# Fitting a Minibinder to a CASTOR ACT Domain

A site made of a helix, the loop leading into it and neighbouring strands poses a mixed chemical problem. A binder must cover nonpolar surface while compensating any polar groups that it takes away from water. Our target, a CASTOR ACT domain-containing protein from Actinomycetota, presents such a site to an 87-residue minibinder.

Target sequence: MLHLDLLPEPYAVCRLPAGSPVPAELLPDSSRPGARARSAAGDERSAPLTSITWTPAETSVICRADLAPAGAVVETGWRCLRVAGPLDLALTGILASVASPLAEARVNIFAFSTYDTDYVLVPSVRLAEAVAALTAAGHRVTNL

Starting binder sequence: SINYLDAEYTRDKDGNVDLTITFRYEGDELTIDIELSPENPLVIKESEKGKFKAVAVLDGDVLSIAILKIYPDGTFKPVQKKTIELN

The two are predicted to dock like this:
């Protein structure tokens, strides 16, 4: 049984050509000249999630939908579920235990892992189905 | 008896949604009232008799609903769904 948080913002999956530079708006706020103060809520858990993967064939970006880079092929309409963590590195089957119920419900996903935890994107129009499938599998899903 | 899932809602200027779900599944007929808001956009609520859960999600102008049947052994099964675009 896992606890998953629904991130508050919509997300996008984006494709850029290989070798593309990192758009400045995707850099962490504290690393940019003139970075804005933290949100009024002050909650680090609501800060934007960005994942960038460089390959010889493409630069792939997962980001808040409002930060999707110009010039990318952009797939919007995703919502992000984060496994509450950090996870014990000795645990096995964490991502599978999330992905398998969603596959059985025929909900398409985009998933990735960080050092601390796993993230799963689901289509926003199927979010209630996704949450229902995860709940039926014994997981708990809450708002972040 | 015929299964169905109906949803009626009101939405105020702040985006708060009062949702009434009325459904029938395999002879059981129930109503579940759910309050959603931009600050609390995901709600899971159990029916009075504990036979069902409703999952409701408000995502901008889209309202998604799923119904779970709860079995006596405590397991769940998703049994109905509906998606509504809000005006």
């Amino acid at each position: 049984m896992l606890h998953l948080d629904l991130l508050p913002e919509p997300y996008a999956v984006c494709r850029l050509p290989a070798g593309s530079p990192v758009p400045a708006e995707l850099l962490p706020d504290s690393s940019r000249p003139g970075a804005r103060a933290r949100s009024a809520a002050g909650d680090e858990r609501s800060a934007p999630l960005t994942s960038i993967t460089w390959t010889p064939a493409e630069t792939s970006v997962i980001c808040r939908a409002d930060l999707a880079p110009a010039g990318a092929v952009v797939e919007t309409g995703w919502r992000c579920l984060r496994v509450a963590g950090p996870l014990d590195l000795a645990l096995t089957g964490i991502l599978a235990s999330v992905a398998s119920p969603l596959a059985e419900a025929r909900v398409n996903i985009f998933a990735f892992s960080t050092y601390d935890t796993d993230y799963v994107l689901v289509p926003s129009v199927r979010l209630a189905e996704a949450v229902a499938a995860l709940t039926a599998a014994g997981h708990r899903v809450t708002n972040l | 008896s015929i299964n169905y899932l109906d949803a009626e809602y009101t939405r105020d200027k702040d985006g708060n949604v009062d949702l009434t779900i009325t459904f029938r599944y395999e002879g059981d007929e129930l109503t579940i009232d759910i309050e959603l808001s931009p600050e609390n956009p995901l709600v899971i609520k159990e029916s009075e008799k504990g036979k069902f859960k409703a999952v409701a999600v408000l995502d901008g102008d889209v309202l998604s609903i799923a119904i779970l049947k709860i079995y006596p052994d405590g397991t769940f099964k998703p049994v109905q769904k509906k998606t509504i675009e809000l005006n």

Nothing here is measured in an experiment: all structures and binding effects are computational predictions. Each mutant is compared with the parent, meaning the best design up to that point.

## 1. Leucine 42 to alanine

Binder Leu42, on strand 4, lies against target Val131, Val141 and Thr142 and makes a backbone hydrogen bond to Asn143. Swap in alanine and the design ends up a far weaker predicted binder, so leucine stays.

The mutant cannot be placed reliably on the target. A lone methyl group probably leaves too much of this nonpolar patch unfilled.

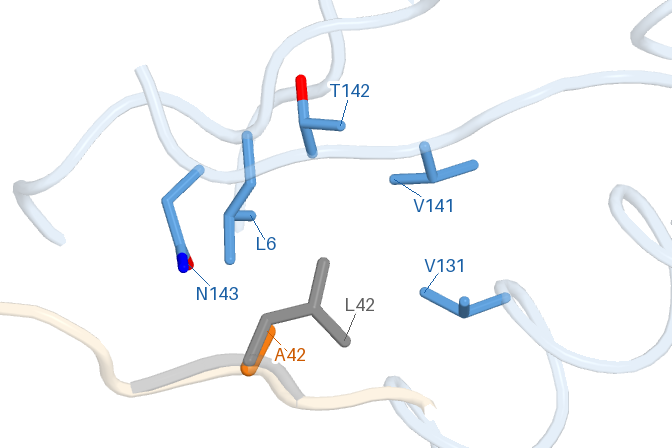
Leucine 42 to alanine, laid onto the parent's pose, with the old side chain gray, the new one orange, and target Leu6, Val131, Val141, Thr142 and Asn143 blue. These views use one predicted model apiece and draw its polar contacts as dashes; the discussion ignores those that don't recur across predictions.

## 2. Serine 64 to glutamine

Binder Ser64, on strand 6, only grazes target Ser124, Val125 and Ala128. Should the binder carry glutamine here, its affinity is predicted to rise. This mutant becomes the parent.

Gln64 rests against target Val125 and hydrogen-bonds to the backbone of Ser124, Leu127 and Ala128, although binder Pro78 loses touch with target Ala132. The longer side chain apparently reaches the start of the helix, where serine falls short.

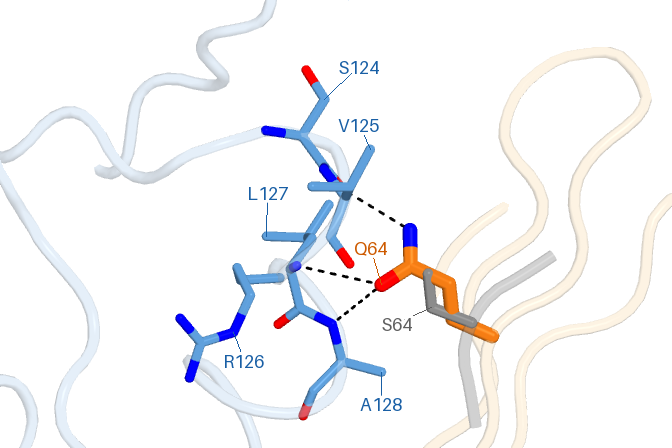
Serine 64 to glutamine, beside target Ser124 through Ala128.

## 3. Alanine 66 to leucine

Binder Ala66, also on strand 6, sits against target Ala128. What the leucine mutant does to predicted binding is reduce it sharply, and the parent stands.

No dependable pose emerges. Alanine facing alanine lets strand and helix approach closely, and leucine probably forces them apart.

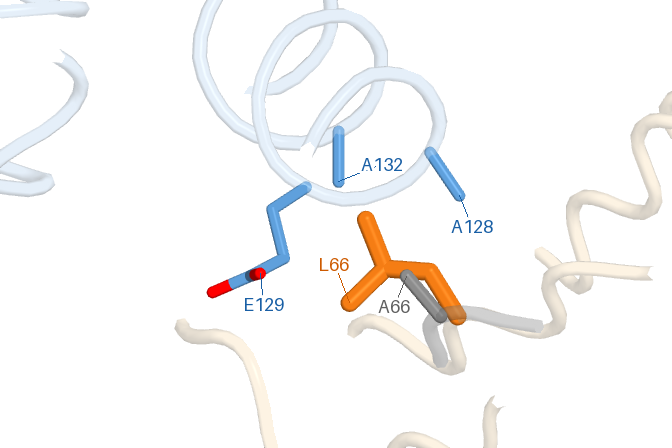
Alanine 66 to leucine, laid onto the parent's pose, with target Ala128, Glu129 and Ala132.

## 4. Lysine 81 to methionine

Here methionine replaces binder Lys81, a strand 7 residue that lies along target Glu129 and forms a salt bridge with it. Predicted binding is essentially unaffected, and lysine is retained.

Met81 hardly reaches the glutamate. The salt bridge may be worth little overall, as is common when water competes for both charges.

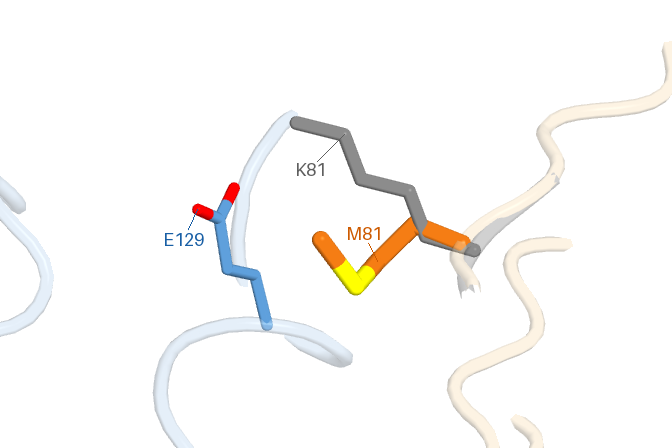
Lysine 81 to methionine, with target Glu129.

## 5. Phenylalanine 23 to threonine

Binder Phe23, on strand 2, has no lasting contact with the target. Swap in threonine and the design is predicted to bind more strongly, so the change is carried forward.

Thr23 makes no lasting contact either, though binder Pro78 regains target Ala132. An indirect effect through the binder's fold is possible, but contacts at position 23 do not explain the gain.

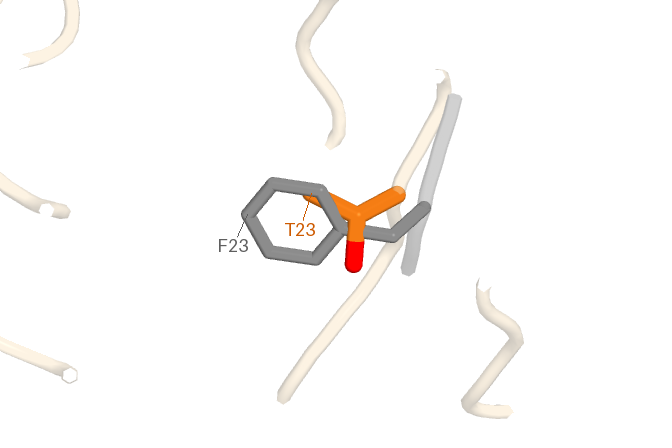
Phenylalanine 23 to threonine, with no target residue near enough to draw.

## 6. Alanine 66 to threonine

Binder Ala66 still faces target Ala128. Should the binder carry threonine there, its computed affinity will fall steeply. Alanine stays.

Thr66 also touches target Ala128, but the binder adopts a different pose. Together with the leucine mutant, this suggests there is little room for anything beyond a methyl group.

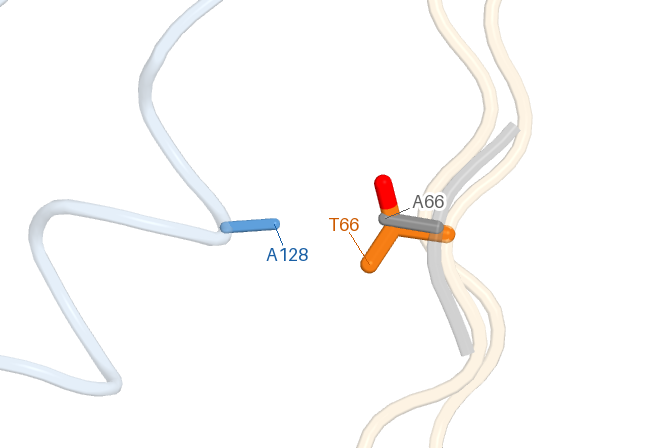
Alanine 66 to threonine, with target Ala128 and the parent laid onto the new pose.

## 7. Isoleucine 65 to leucine

Binder Ile65, on strand 6, just brushes target Ala128. What the leucine mutant does to modelled binding is essentially nothing, and it is set aside.

Leu65 is equally peripheral. Elsewhere, binder Ile44 picks up target Val141, while binder Asp59 loses its salt bridge to target Arg79. Side chains alternate sides along a strand, so position 65 probably points away from the interface.

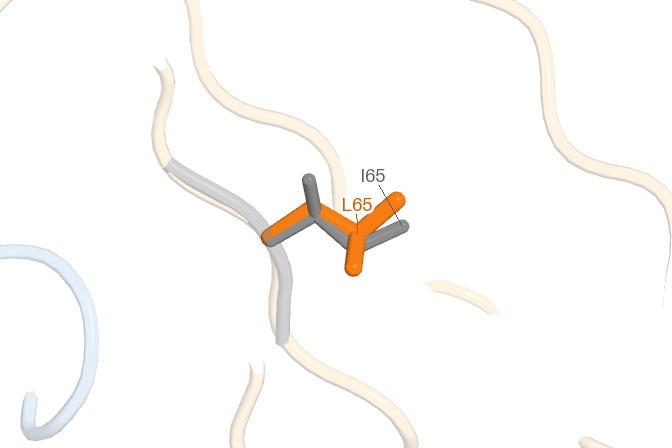
Isoleucine 65 to leucine, with no target residue within drawing distance.

## 8. Glutamine 64 to aspartate and proline 78 to tryptophan

Binder Gln64 bonds to the target backbone around the helix start, and binder Pro78, on strand 7, touches target Ala132. Here they become aspartate and tryptophan, respectively. Predicted binding is greatly diminished, and neither change is kept.

The mutant has no trustworthy placement. Aspartate may bring a shorter, charged group near backbone carbonyls, or tryptophan may crowd the helix; the effects cannot be separated.

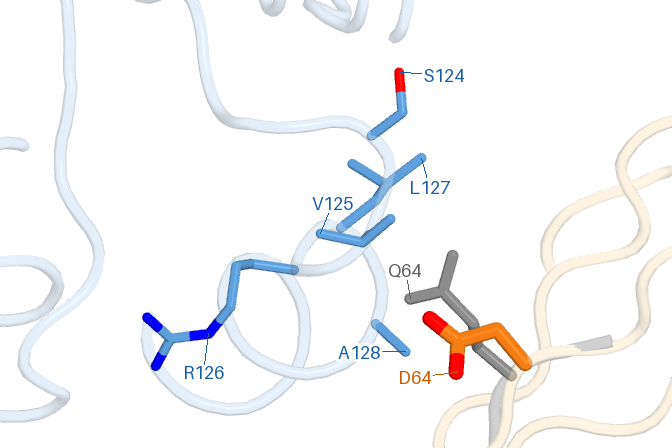
Glutamine 64 to aspartate, with target Ser124 through Ala128.

## 9. Glutamine 64 to methionine

Binder Gln64 touches target Val125 and Ala128 in addition to bonding with the target backbone. Swap in methionine and the design ends up a weaker binder in the prediction, so glutamine remains.

Met64 keeps only the contact with target Val125. It has similar reach but no amide, so the missing hydrogen bonds plausibly account for the loss in this parent.

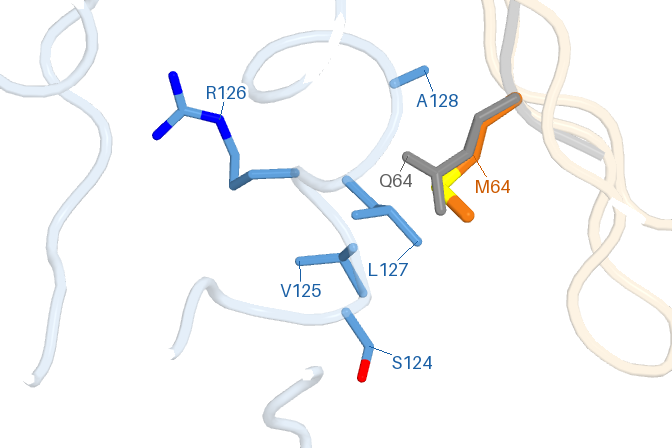
Glutamine 64 to methionine, with target Ser124 through Ala128.

## 10. Lysine 53 to arginine

Binder Lys53, on strand 5, makes glancing contact with target Thr135. Should the binder carry arginine, its affinity is expected to fall. The change is dropped.

Arg53 lies against target Thr135 and bonds to its backbone, while binder Ile44 and Ala66 gain target Thr135 and Glu129, respectively. However, binder Asn40 and Leu42 lose their hydrogen bonds to target Asn143, and Leu42 leaves target Leu6. The gains along the helix seem not to repay the losses along the target's strands.

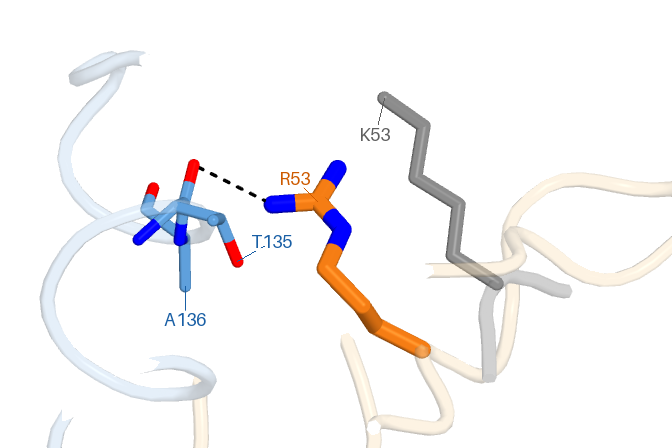
Lysine 53 to arginine, with target Thr135 and Ala136.

## 11. Leucine 30 to alanine and phenylalanine 76 to valine

Binder Leu30, on strand 3, has no persistent target contact, while binder Phe76, on strand 7, covers target Thr135 and Ala136. What the double mutant does to predicted binding is improve it, and both changes pass into the parent.

Ala30 remains off the interface, and Val76 touches only target Ala136. Smaller side chains might help the binder settle, but the contacts offer no clear explanation, and neither change can be credited alone.

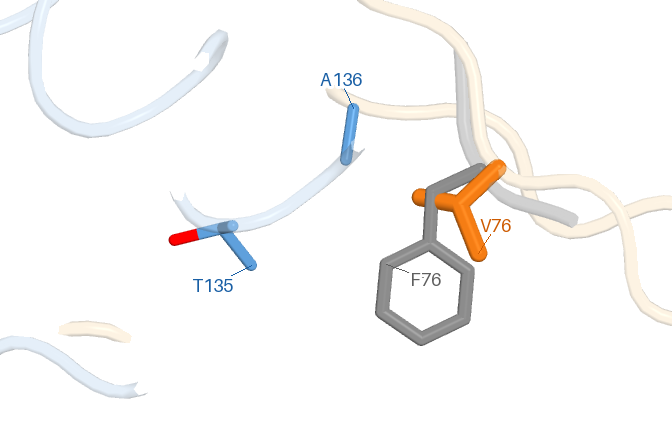
Phenylalanine 76 to valine, with target Thr135 and Ala136.

## 12. Isoleucine 65 to leucine

Here leucine is examined in the new parent, whose Ile65 still only skims target Ala128. Computed binding is about the same, and isoleucine stays.

Leu65 makes the same faint contact, again suggesting that either isomer suits this position.

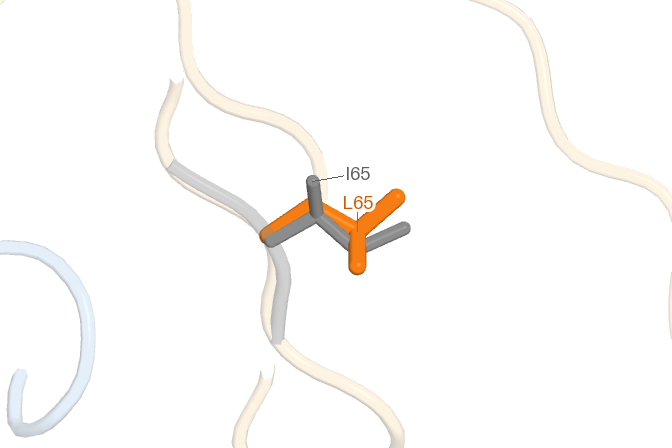
Isoleucine 65 to leucine, with no target residue close enough to show.

## 13. Valine 57 to phenylalanine

Binder Val57, on strand 5, rests on target Leu127 and Ala128. Swap in phenylalanine and the mutant is predicted to bind much like the parent, which is retained.

Phe57 meets target Leu6, Arg79 and Leu127 but gives up Ala128, and binder Leu42 loses target Thr142. There seems to be room for a ring, with new contacts roughly offsetting lost ones.

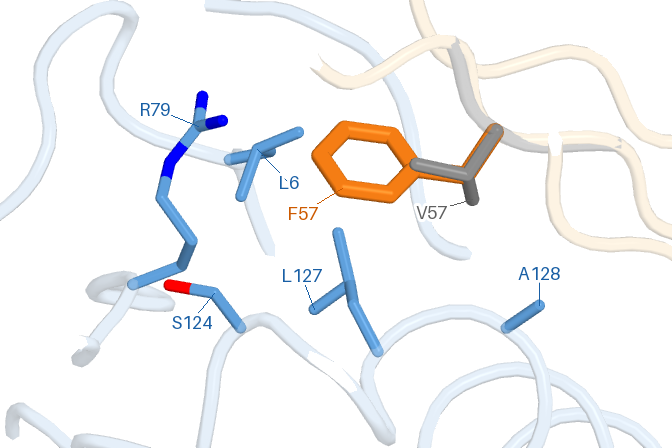
Valine 57 to phenylalanine, with target Leu6, Arg79, Ser124, Leu127 and Ala128.

## 14. Valine 55 to lysine and valine 76 to threonine

Binder Val55, on strand 5, nestles among target Ala128, Val131 and Ala132, while binder Val76 touches target Ala136. Should the binder carry both changes, its predicted affinity will drop sharply. Both valines stay.

No convincing complex results. Burying lysine's charge against a nonpolar helix face is a likely cause, though a contribution from threonine cannot be excluded.

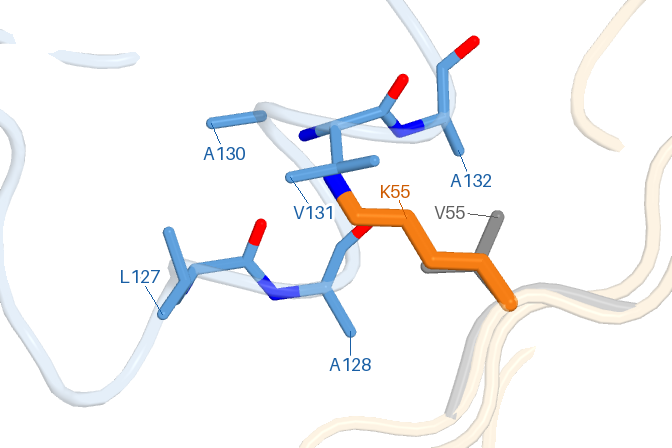
Valine 55 to lysine, laid onto the parent's pose, with target Leu127, Ala128, Ala130, Val131 and Ala132.

## 15. Glutamine 64 to methionine

Binder Gln64 still bonds to the backbone of target Ser124, Leu127 and Ala128. What methionine does to predicted binding in this parent is essentially nothing, and glutamine is kept.

Met64 lies against target Ser124 and Val125 without hydrogen bonds. The same change was unfavorable in mutant 9, before the binder acquired Ala30 and Val76. Perhaps packing compensates here; either way, the amide's advantage is not consistent.

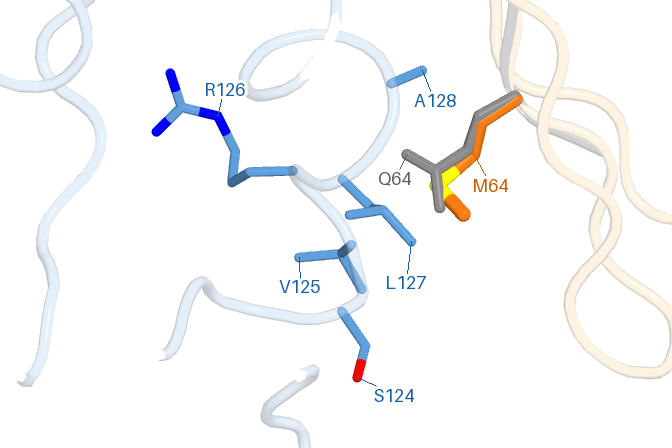
Glutamine 64 to methionine, beside target Ser124 through Ala128.

## 16. Asparagine 40 to glutamine

Here glutamine replaces binder Asn40, a loop residue that hydrogen-bonds to target Asn143. Modelled binding is practically unaffected, so the parent stands.

Gln40 bonds to the same partner. The loop probably accommodates the extra methylene while the amide does the same job.

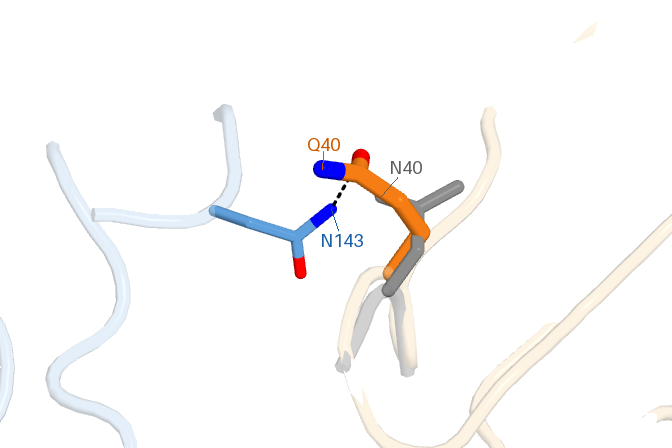
Asparagine 40 to glutamine, with target Asn143.

## 17. Leucine 68 to isoleucine

Binder Leu68, on strand 6, lies over target Ala132 and Thr135. Swap in isoleucine and predicted binding ends up about level with the parent's. Leucine is retained.

Ile68 covers the same residues, which suggests that either branching pattern fits. Binder Lys81 also comes near the like charge of target Arg126, with no evident net cost.

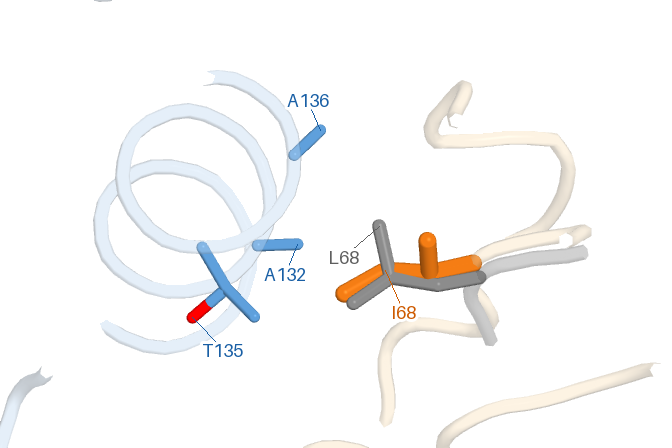
Leucine 68 to isoleucine, with target Ala132, Thr135 and Ala136.

## What this target wants

The best design overall is mutant 11, predicted to bind far better than the start. It carries serine 64 to glutamine, phenylalanine 23 to threonine, leucine 30 to alanine and phenylalanine 76 to valine, and its interface is modelled with confidence.

Final binder sequence: SINYLDAEYTRDKDGNVDLTITTRYEGDEATIDIELSPENPLVIKESEKGKFKAVAVLDGDVLQIAILKIYPDGTVKPVQKKTIELN

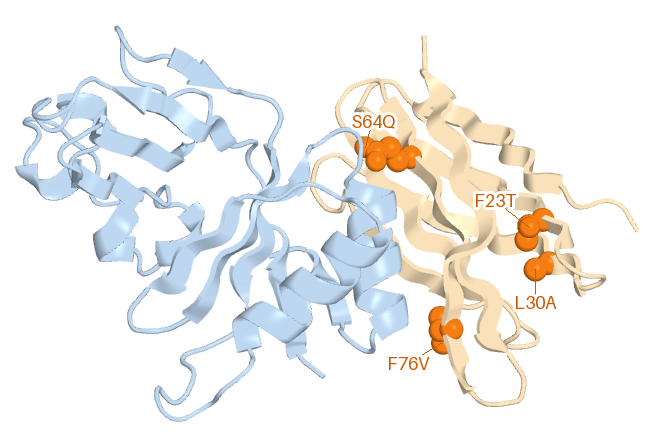
The final complex, with the target pale blue, the binder pale orange and side chains that differ from the start as orange spheres.

The predictions favor a closely fitted nonpolar face. Binder position 42 needs a substantial hydrophobic side chain such as leucine, which joins Ile44 against target Val131 and Val141. Binder Val55, Val57, Leu68, Val76 and Pro78 cover the target helix, with some latitude in shape at 57 and 68. Position 66, opposite target Ala128, is best left as alanine.

Around that face, the predictions favor long, neutral glutamine at binder position 64, reaching the target backbone at the helix start, although methionine matches it in one parent. An amide at binder position 40 and the backbone of Leu42 engage target Asn143. The salt bridge from binder Lys81 appears dispensable, whereas a position off the interface, such as 23, can matter.

The computed results argue against cutting Leu42 down to alanine, enlarging Ala66, or gaining helix contacts at the expense of the bonds to target Asn143. Charge at binder positions 55 and 64 and a bulky ring at 78 are also suspect, though each appears only alongside another change.